Designing a minibinder against a GPW/gp25 family protein

The surface in question is a mostly helical patch, with some strand and loop, on a GPW/gp25 family protein from an uncultured Shewanella species. A 93-residue minibinder covers it with its second and third helices.

The target sequence: MHKSFPFQINQYGHIQEADDDKHLRDMMEQILFTIPGERVNRPEFGCGVQLLVFGSIQAEMLSVKQSMIQIELQKYLGHLMQLQAVNITAHESQLDILIRYLPFVGDQAKEVVFTR

The starting binder: SKLEEIFEKYLPKVEKQKTKLAAIKVILKAGNELRNVVRKELKKDPHDEMYLKIAQLIRDFYDILGDKLMSDASAESVKQAFKDFREKVRAAQ

Backbone model:
Amino acid sequence: MHKSFPFQINQYGHIQEADDDKHLRDMMEQILFTIPGERVNRPEFGCGVQLLVFGSIQAEMLSVKQSMIQIELQKYLGHLMQLQAVNITAHESQLDILIRYLPFVGDQAKEVVFTR
Amino acid sequence: SKLEEIFEKYLPKVEKQKTKLAAIKVILKAGNELRNVVRKELKKDPHDEMYLKIAQLIRDFYDILGDKLMSDASAESVKQAFKDFREKVRAAQ
Repeated sequence: MHKSFPFQINQYGHIQEADDDKHLRDMMEQILFTIPGERVNRPEFGCGVQLLVFGSIQAEMLSVKQSMIQIELQKYLGHLMQLQAVNITAHESQLDILIRYLPFVGDQAKEVVFTR
Repeated sequence: SKLEEIFEKYLPKVEKQKTKLAAIKVILKAGNELRNVVRKELKKDPHDEMYLKIAQLIRDFYDILGDKLMSDASAESVKQAFKDFREKVRAAQ
């Protein structure tokens, strides 16, 4: 049942679409917000971070989720970037997920925030 | 080696941790340093078969680490996985 990757990968294990920052951020978004089981051929893929808003948001749960995000991002994208920080901030019914990273193409640290 | 120095730096710190999550956080710091070494070496020689293998070993280890984080695996199981990972990296050199 595990026959394909959750996104296109070229013959060298790189994402085929390109290495620019927009594509890197799009891949991060897919990794963060795909719910495990959502992909039939890769049911383990995705962090499903948006589901945090449906439960009690406690410091221990945020810390576990931040660690899981770090693991998953490095697993899929660690050949394209160095992950520097993952921070989840919860307020009211909104999550902000801050990702700080250093793309290997270029040498400037970058930061993206995903809101859900 | 530079990779072995990183393992020597982090193994005692990992062993000191009392919980699974605390051990994983220390291991993730070690992983960042290991990836940085691999990145620098593959920049010099993108076809270095040893470092390509080590890059694959790092990805496989992160898969194992994610499974243990999300399961009822113990802190000791996580620590053992890190030691096993060190041995695989040694064998690839």

At the outset, binder L21, L28, L69 and M70 lie along the target stretch from S63 to I71. Binder N32, R35, Y62 and D63 gather around target Q74 and K75, and binder R39 reaches target F104. The structures here are modeled, so read every effect on binding as a prediction rather than a measurement. Each mutant is made from, and compared with, the best design so far, called the template.

1. What's the verdict on A55→G + G66→R? Favorable: predicted binding is far stronger, and this mutant becomes the template. Position 55 has no lasting contact before or after. G66 only grazes target M68 and I71, whereas arginine forms a salt bridge with target E72 and hydrogen bonds to the target backbone at E44 and G46. Binder L28 and Y62 also gain hydrogen bonds to target Q74, though some other contacts lapse. Arginine is the likelier cause, but the paired changes leave that open.

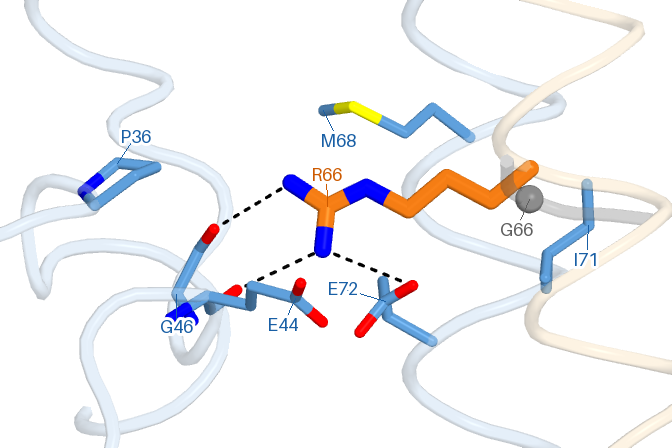
G66→R near target E44, G46 and E72, with the old residue in gray, the new in orange and the target's in blue. The close-ups each come from a single predicted structure, whose polar contacts are dashed; a bond that most other predictions lack is treated as absent in the text.

2. True or false: R66→F would outperform the template. False; it is predicted to fall far short, and R66 stays. Phenylalanine can supply neither the salt bridge to target E72 nor the hydrogen bonds. That may be the reason, though the mutant has no reliable placement on the target to inspect.

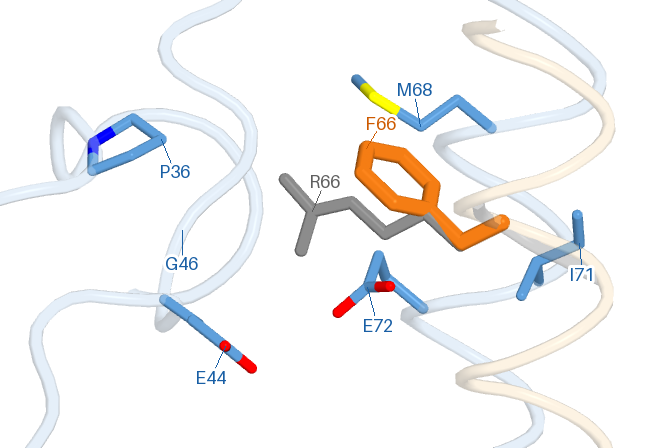
R66→F laid onto the template's pose, near target E44, M68, I71 and E72.

3. Should L21→Y go into affinity maturation? No; it is expected to undermine binding severely. L21 rests against target S63, and with tyrosine the binder cannot be placed with confidence. Perhaps the ring is too bulky for this spot on helix 2.

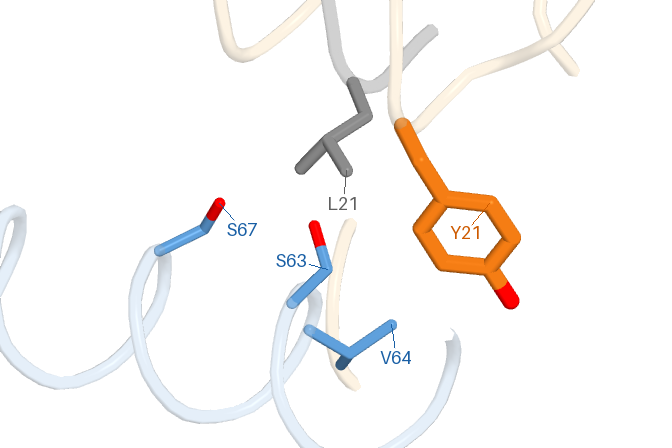
L21→Y beside target S63, V64 and S67.

4. Does K25→D impair binding? Yes, modeled binding suffers, so K25 remains. Lysine only brushes target S63 and S67, and aspartate brushes S67, which explains little. The cost may lie farther along helix 2, where binder L28 and R35 lose hydrogen bonds to target Q74.

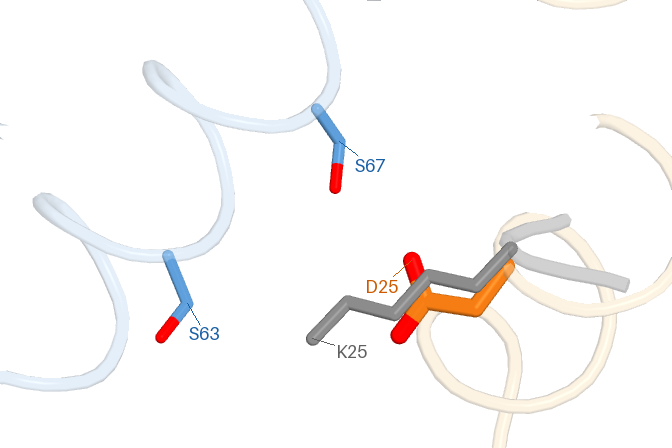
K25→D beside target S63 and S67.

5. What's the verdict on R66→K? Indifferent: no real difference is predicted, and the template stands. Lysine gives up the hydrogen bonds to the target backbone at E44 and G46, but keeps the salt bridge to E72 and lies against M68 and I71. This suggests that the positive charge matters more than those hydrogen bonds.

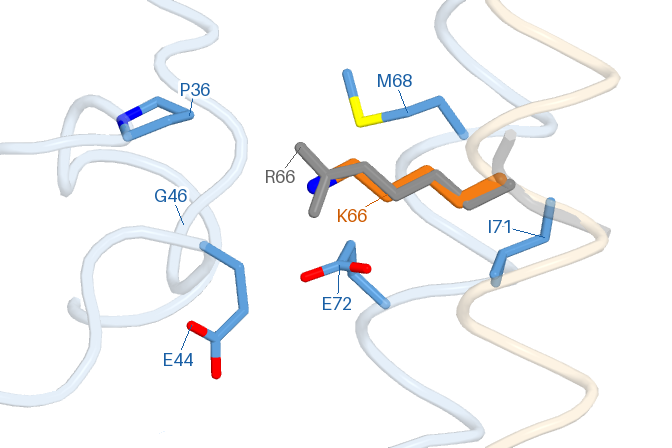
R66→K among target E44, G46, M68, I71 and E72.

6. True or false: R39→H would bind better than the template. True, by prediction, and it becomes the new template. Both side chains lean on target F104, and a compact ring may suit that aromatic neighbor better. Contacts also shift elsewhere: binder L21 regains target V64, binder K25 again hydrogen bonds to target S63, and binder N32 trades its bond to target Q74 for contact with Q82. The gain need not be local.

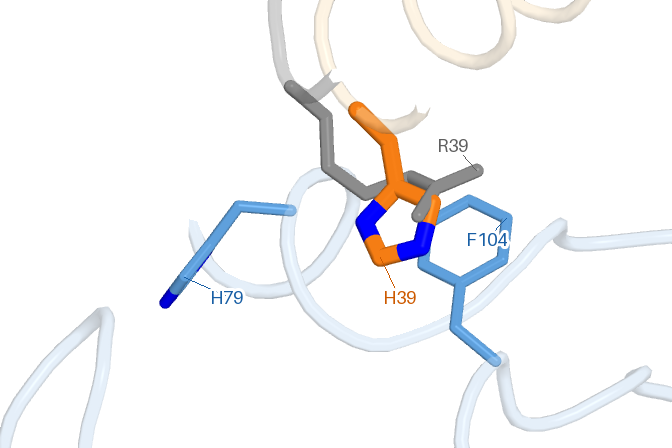
R39→H beside target H79 and F104.

7. Should L21→I be carried forward? It is optional; computed binding seems unaffected, and the template keeps leucine. L21 touches target S63 and V64, while isoleucine holds only V64. An aliphatic side chain of the same size apparently serves where tyrosine does not.

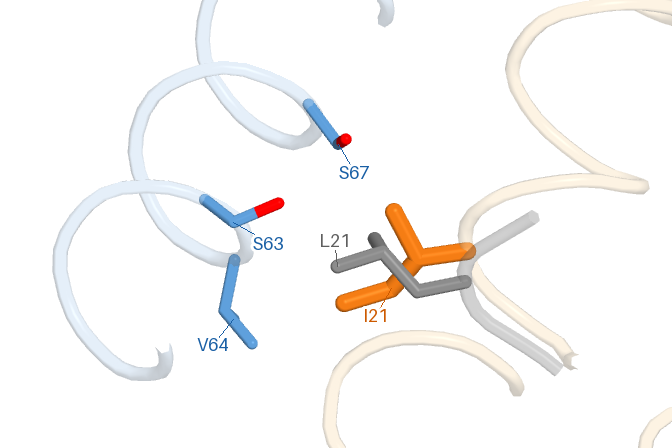
L21→I beside target S63, V64 and S67.

8. Does M70→L weaken binding? No; predicted binding is left intact, though without a gain M70 stays. Either side chain sits against target M68, so one nonpolar residue seems able to stand in for the other.

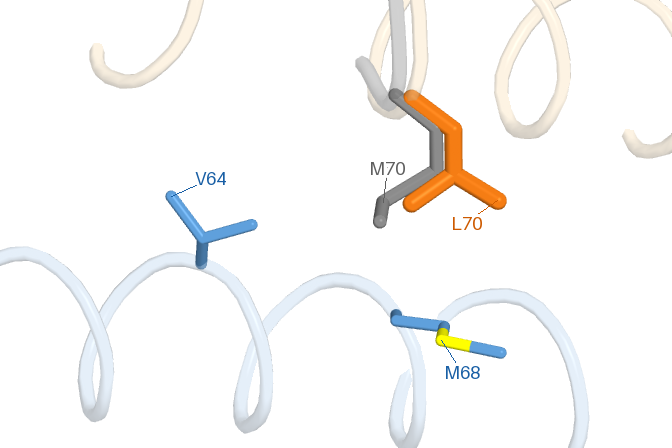
M70→L beside target V64 and M68.

9. How does L69→V fare? Unfavorably: weaker binding is predicted, and the change is dropped. Leucine spans target V64, S67, M68 and I71, but valine reaches only M68. Valine is also nonpolar, but it is shorter and probably leaves this hydrophobic patch poorly covered.

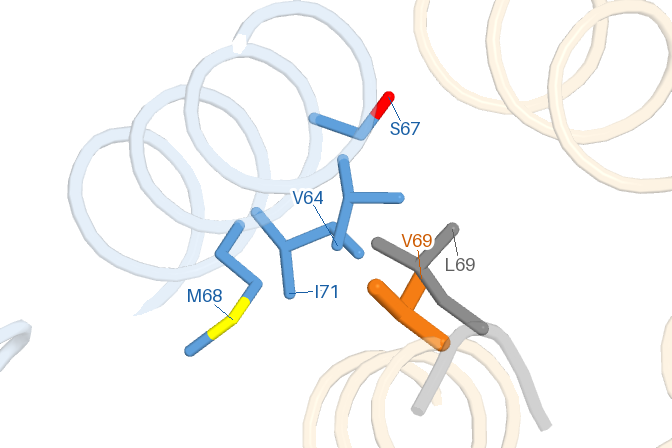
L69→V facing target V64, S67, M68 and I71.

10. True or false: R66→A would beat the template. False; it is expected to bind far more weakly. Alanine touches target M68 but forfeits the salt bridge to target E72. Because binder G55 is still present, this comparison isolates the value of the arginine side chain, which stays.

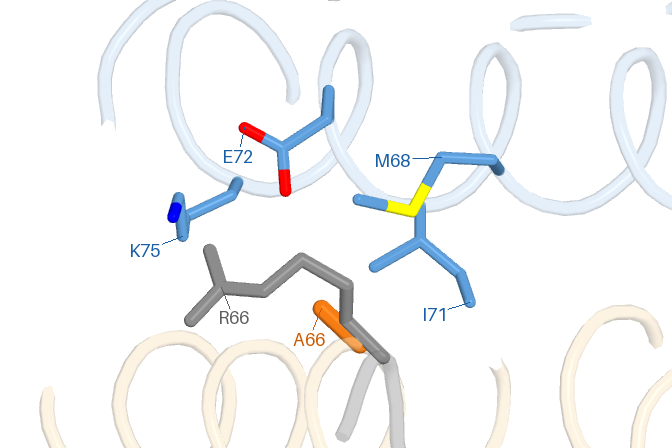
R66→A among target M68, I71, E72 and K75.

11. Does I24→F belong in the template? No; modeled binding falls sharply. I24 only skims target I71, and the mutant has no dependable bound arrangement, so contacts cannot explain the loss. A large ring might crowd the interface or disturb the binder's own packing.

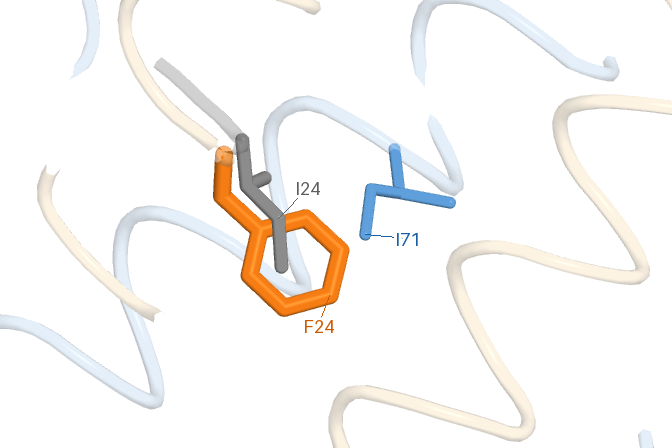
I24→F near target I71.

12. Does R35→Q impair binding? No, it improves predicted binding, and this mutant takes over as the template. Arginine lies against target G78 and H79 and hydrogen bonds to the G78 backbone. Glutamine still touches G78 but bonds to the backbone of target Q74 instead. A shorter, neutral donor may fit better where the target helix gives way to a loop, even though binder L69 loses touch with target I71.

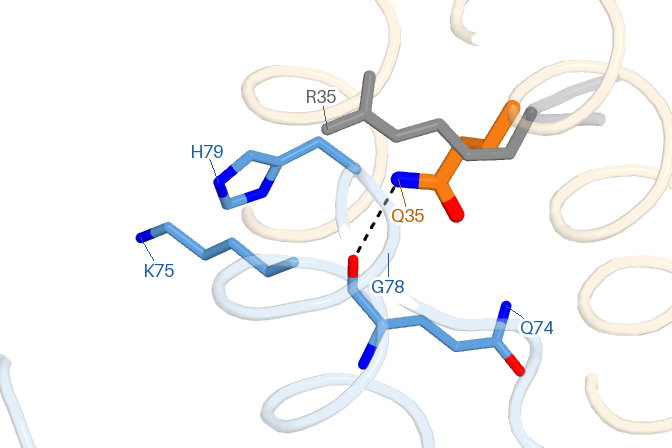
R35→Q beside target Q74, K75, G78 and H79.

13. What's the verdict on N36→I? Indifferent: computed binding hardly moves, and N36 is retained. Asparagine makes only glancing contact with target F104, while isoleucine settles against both F104 and target Q82. Added contact does not guarantee a better design.

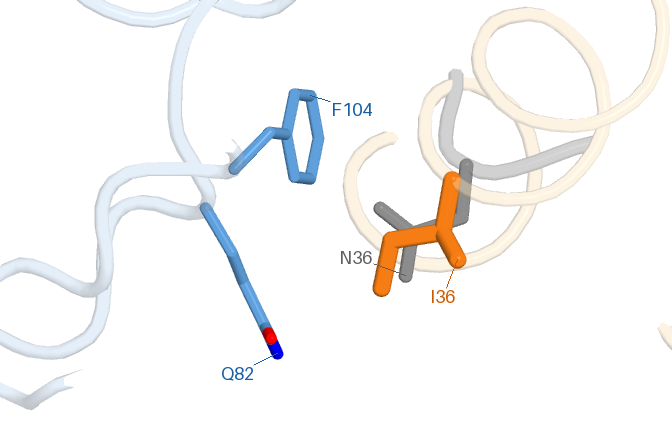
N36→I beside target Q82 and F104.

14. True or false: N36→A would outperform the template. False; the two are predicted to tie, so the template is unchanged. Alanine rests on target F104, which asparagine merely grazes. With polar, branched and small side chains faring alike, position 36 appears to contribute little.

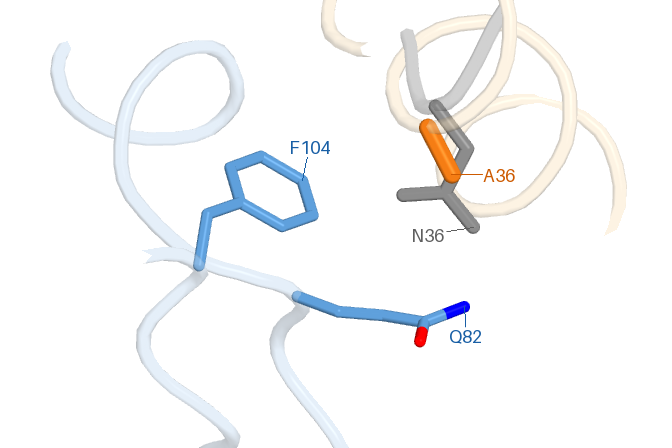
N36→A beside target Q82 and F104.

15. Should R59→D + M70→D go into affinity maturation? The pair is optional; predicted binding is about the same, and it is not adopted. Like R59, D59 touches target K75, and it adds a salt bridge there. D70 keeps methionine's contact with target M68, and helix 2 picks up target Y12 and I15. The salt bridge might offset the cost of a charge beside nonpolar M68, or both changes might be neutral.

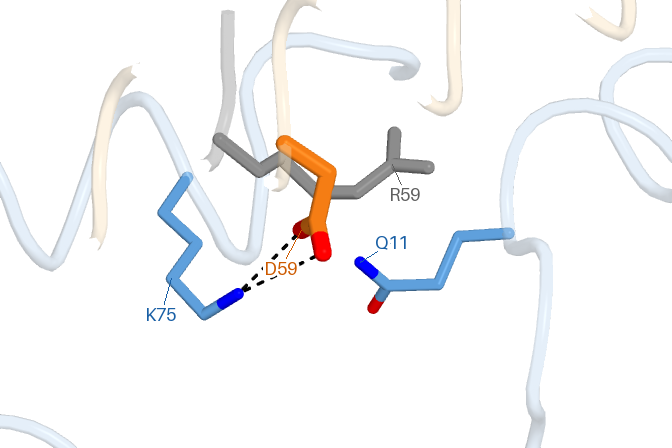
R59→D near target Q11 and K75.

16. Does R66→E + M70→Q harm binding? Yes, predicted binding is greatly impaired, and the template stands. Binder R66 lies on target I71 and pairs with E72, while binder M70 meets target M68. The mutant sits differently: its E66 pairs with target K65 and touches M61 and M68, and its Q70 meets target M61. Repulsion from target E72 plausibly drives the shift, although the two changes are not separated.

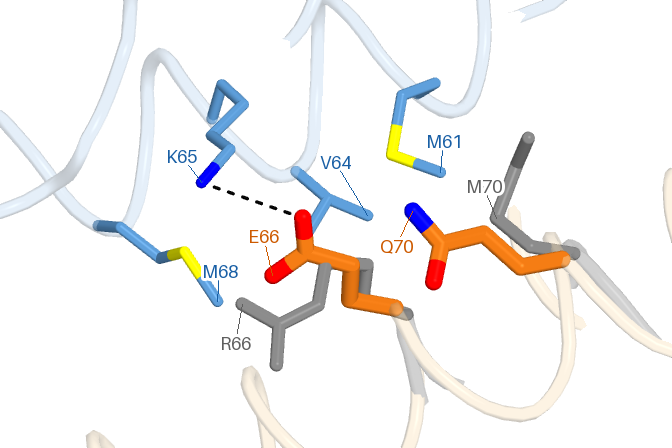
R66→E + M70→Q, with the old binder laid onto the new pose, near target M61, V64, K65 and M68.

The best design overall is mutant 12, which carries R35→Q + R39→H + A55→G + G66→R. It is predicted to bind far better than the starting binder, and its interface is modeled with confidence.

Its sequence: SKLEEIFEKYLPKVEKQKTKLAAIKVILKAGNELQNVVHKELKKDPHDEMYLKIGQLIRDFYDILRDKLMSDASAESVKQAFKDFREKVRAAQ

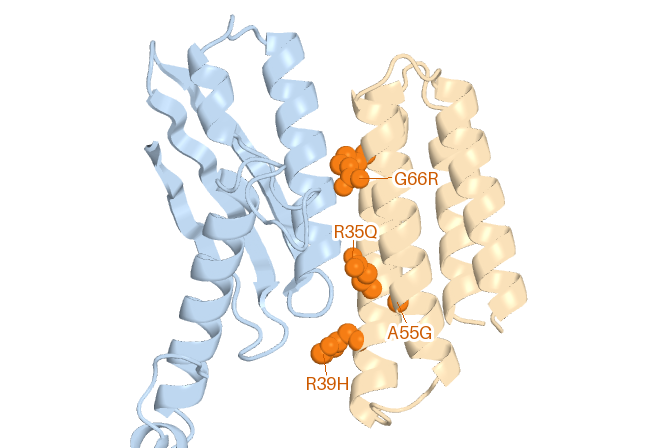
The final complex, with the target in pale blue, the binder in pale orange and the side chains that differ from the start as orange spheres.

So what does this target want from a binder? Most clearly, the predictions favor a long, positive side chain at binder position 66, arginine or lysine, facing target E72. Around it they favor nonpolar cover for target V64, M68 and I71, with leucine preferred to valine at binder position 69 and an aliphatic residue at 21. Toward the target's loops, they prefer glutamine at binder position 35 and histidine at 39 over arginine. Binder L28, Y62 and D63 also hold target Q74 and K75 in the model, though no mutant tests them.

Binder position 36 is tolerant, and 70 accepts leucine as readily as methionine. The predictions argue against large aromatic rings at binder positions 21 and 24, aspartate at 25, a shortened side chain at 69 and giving up the positive charge at 66.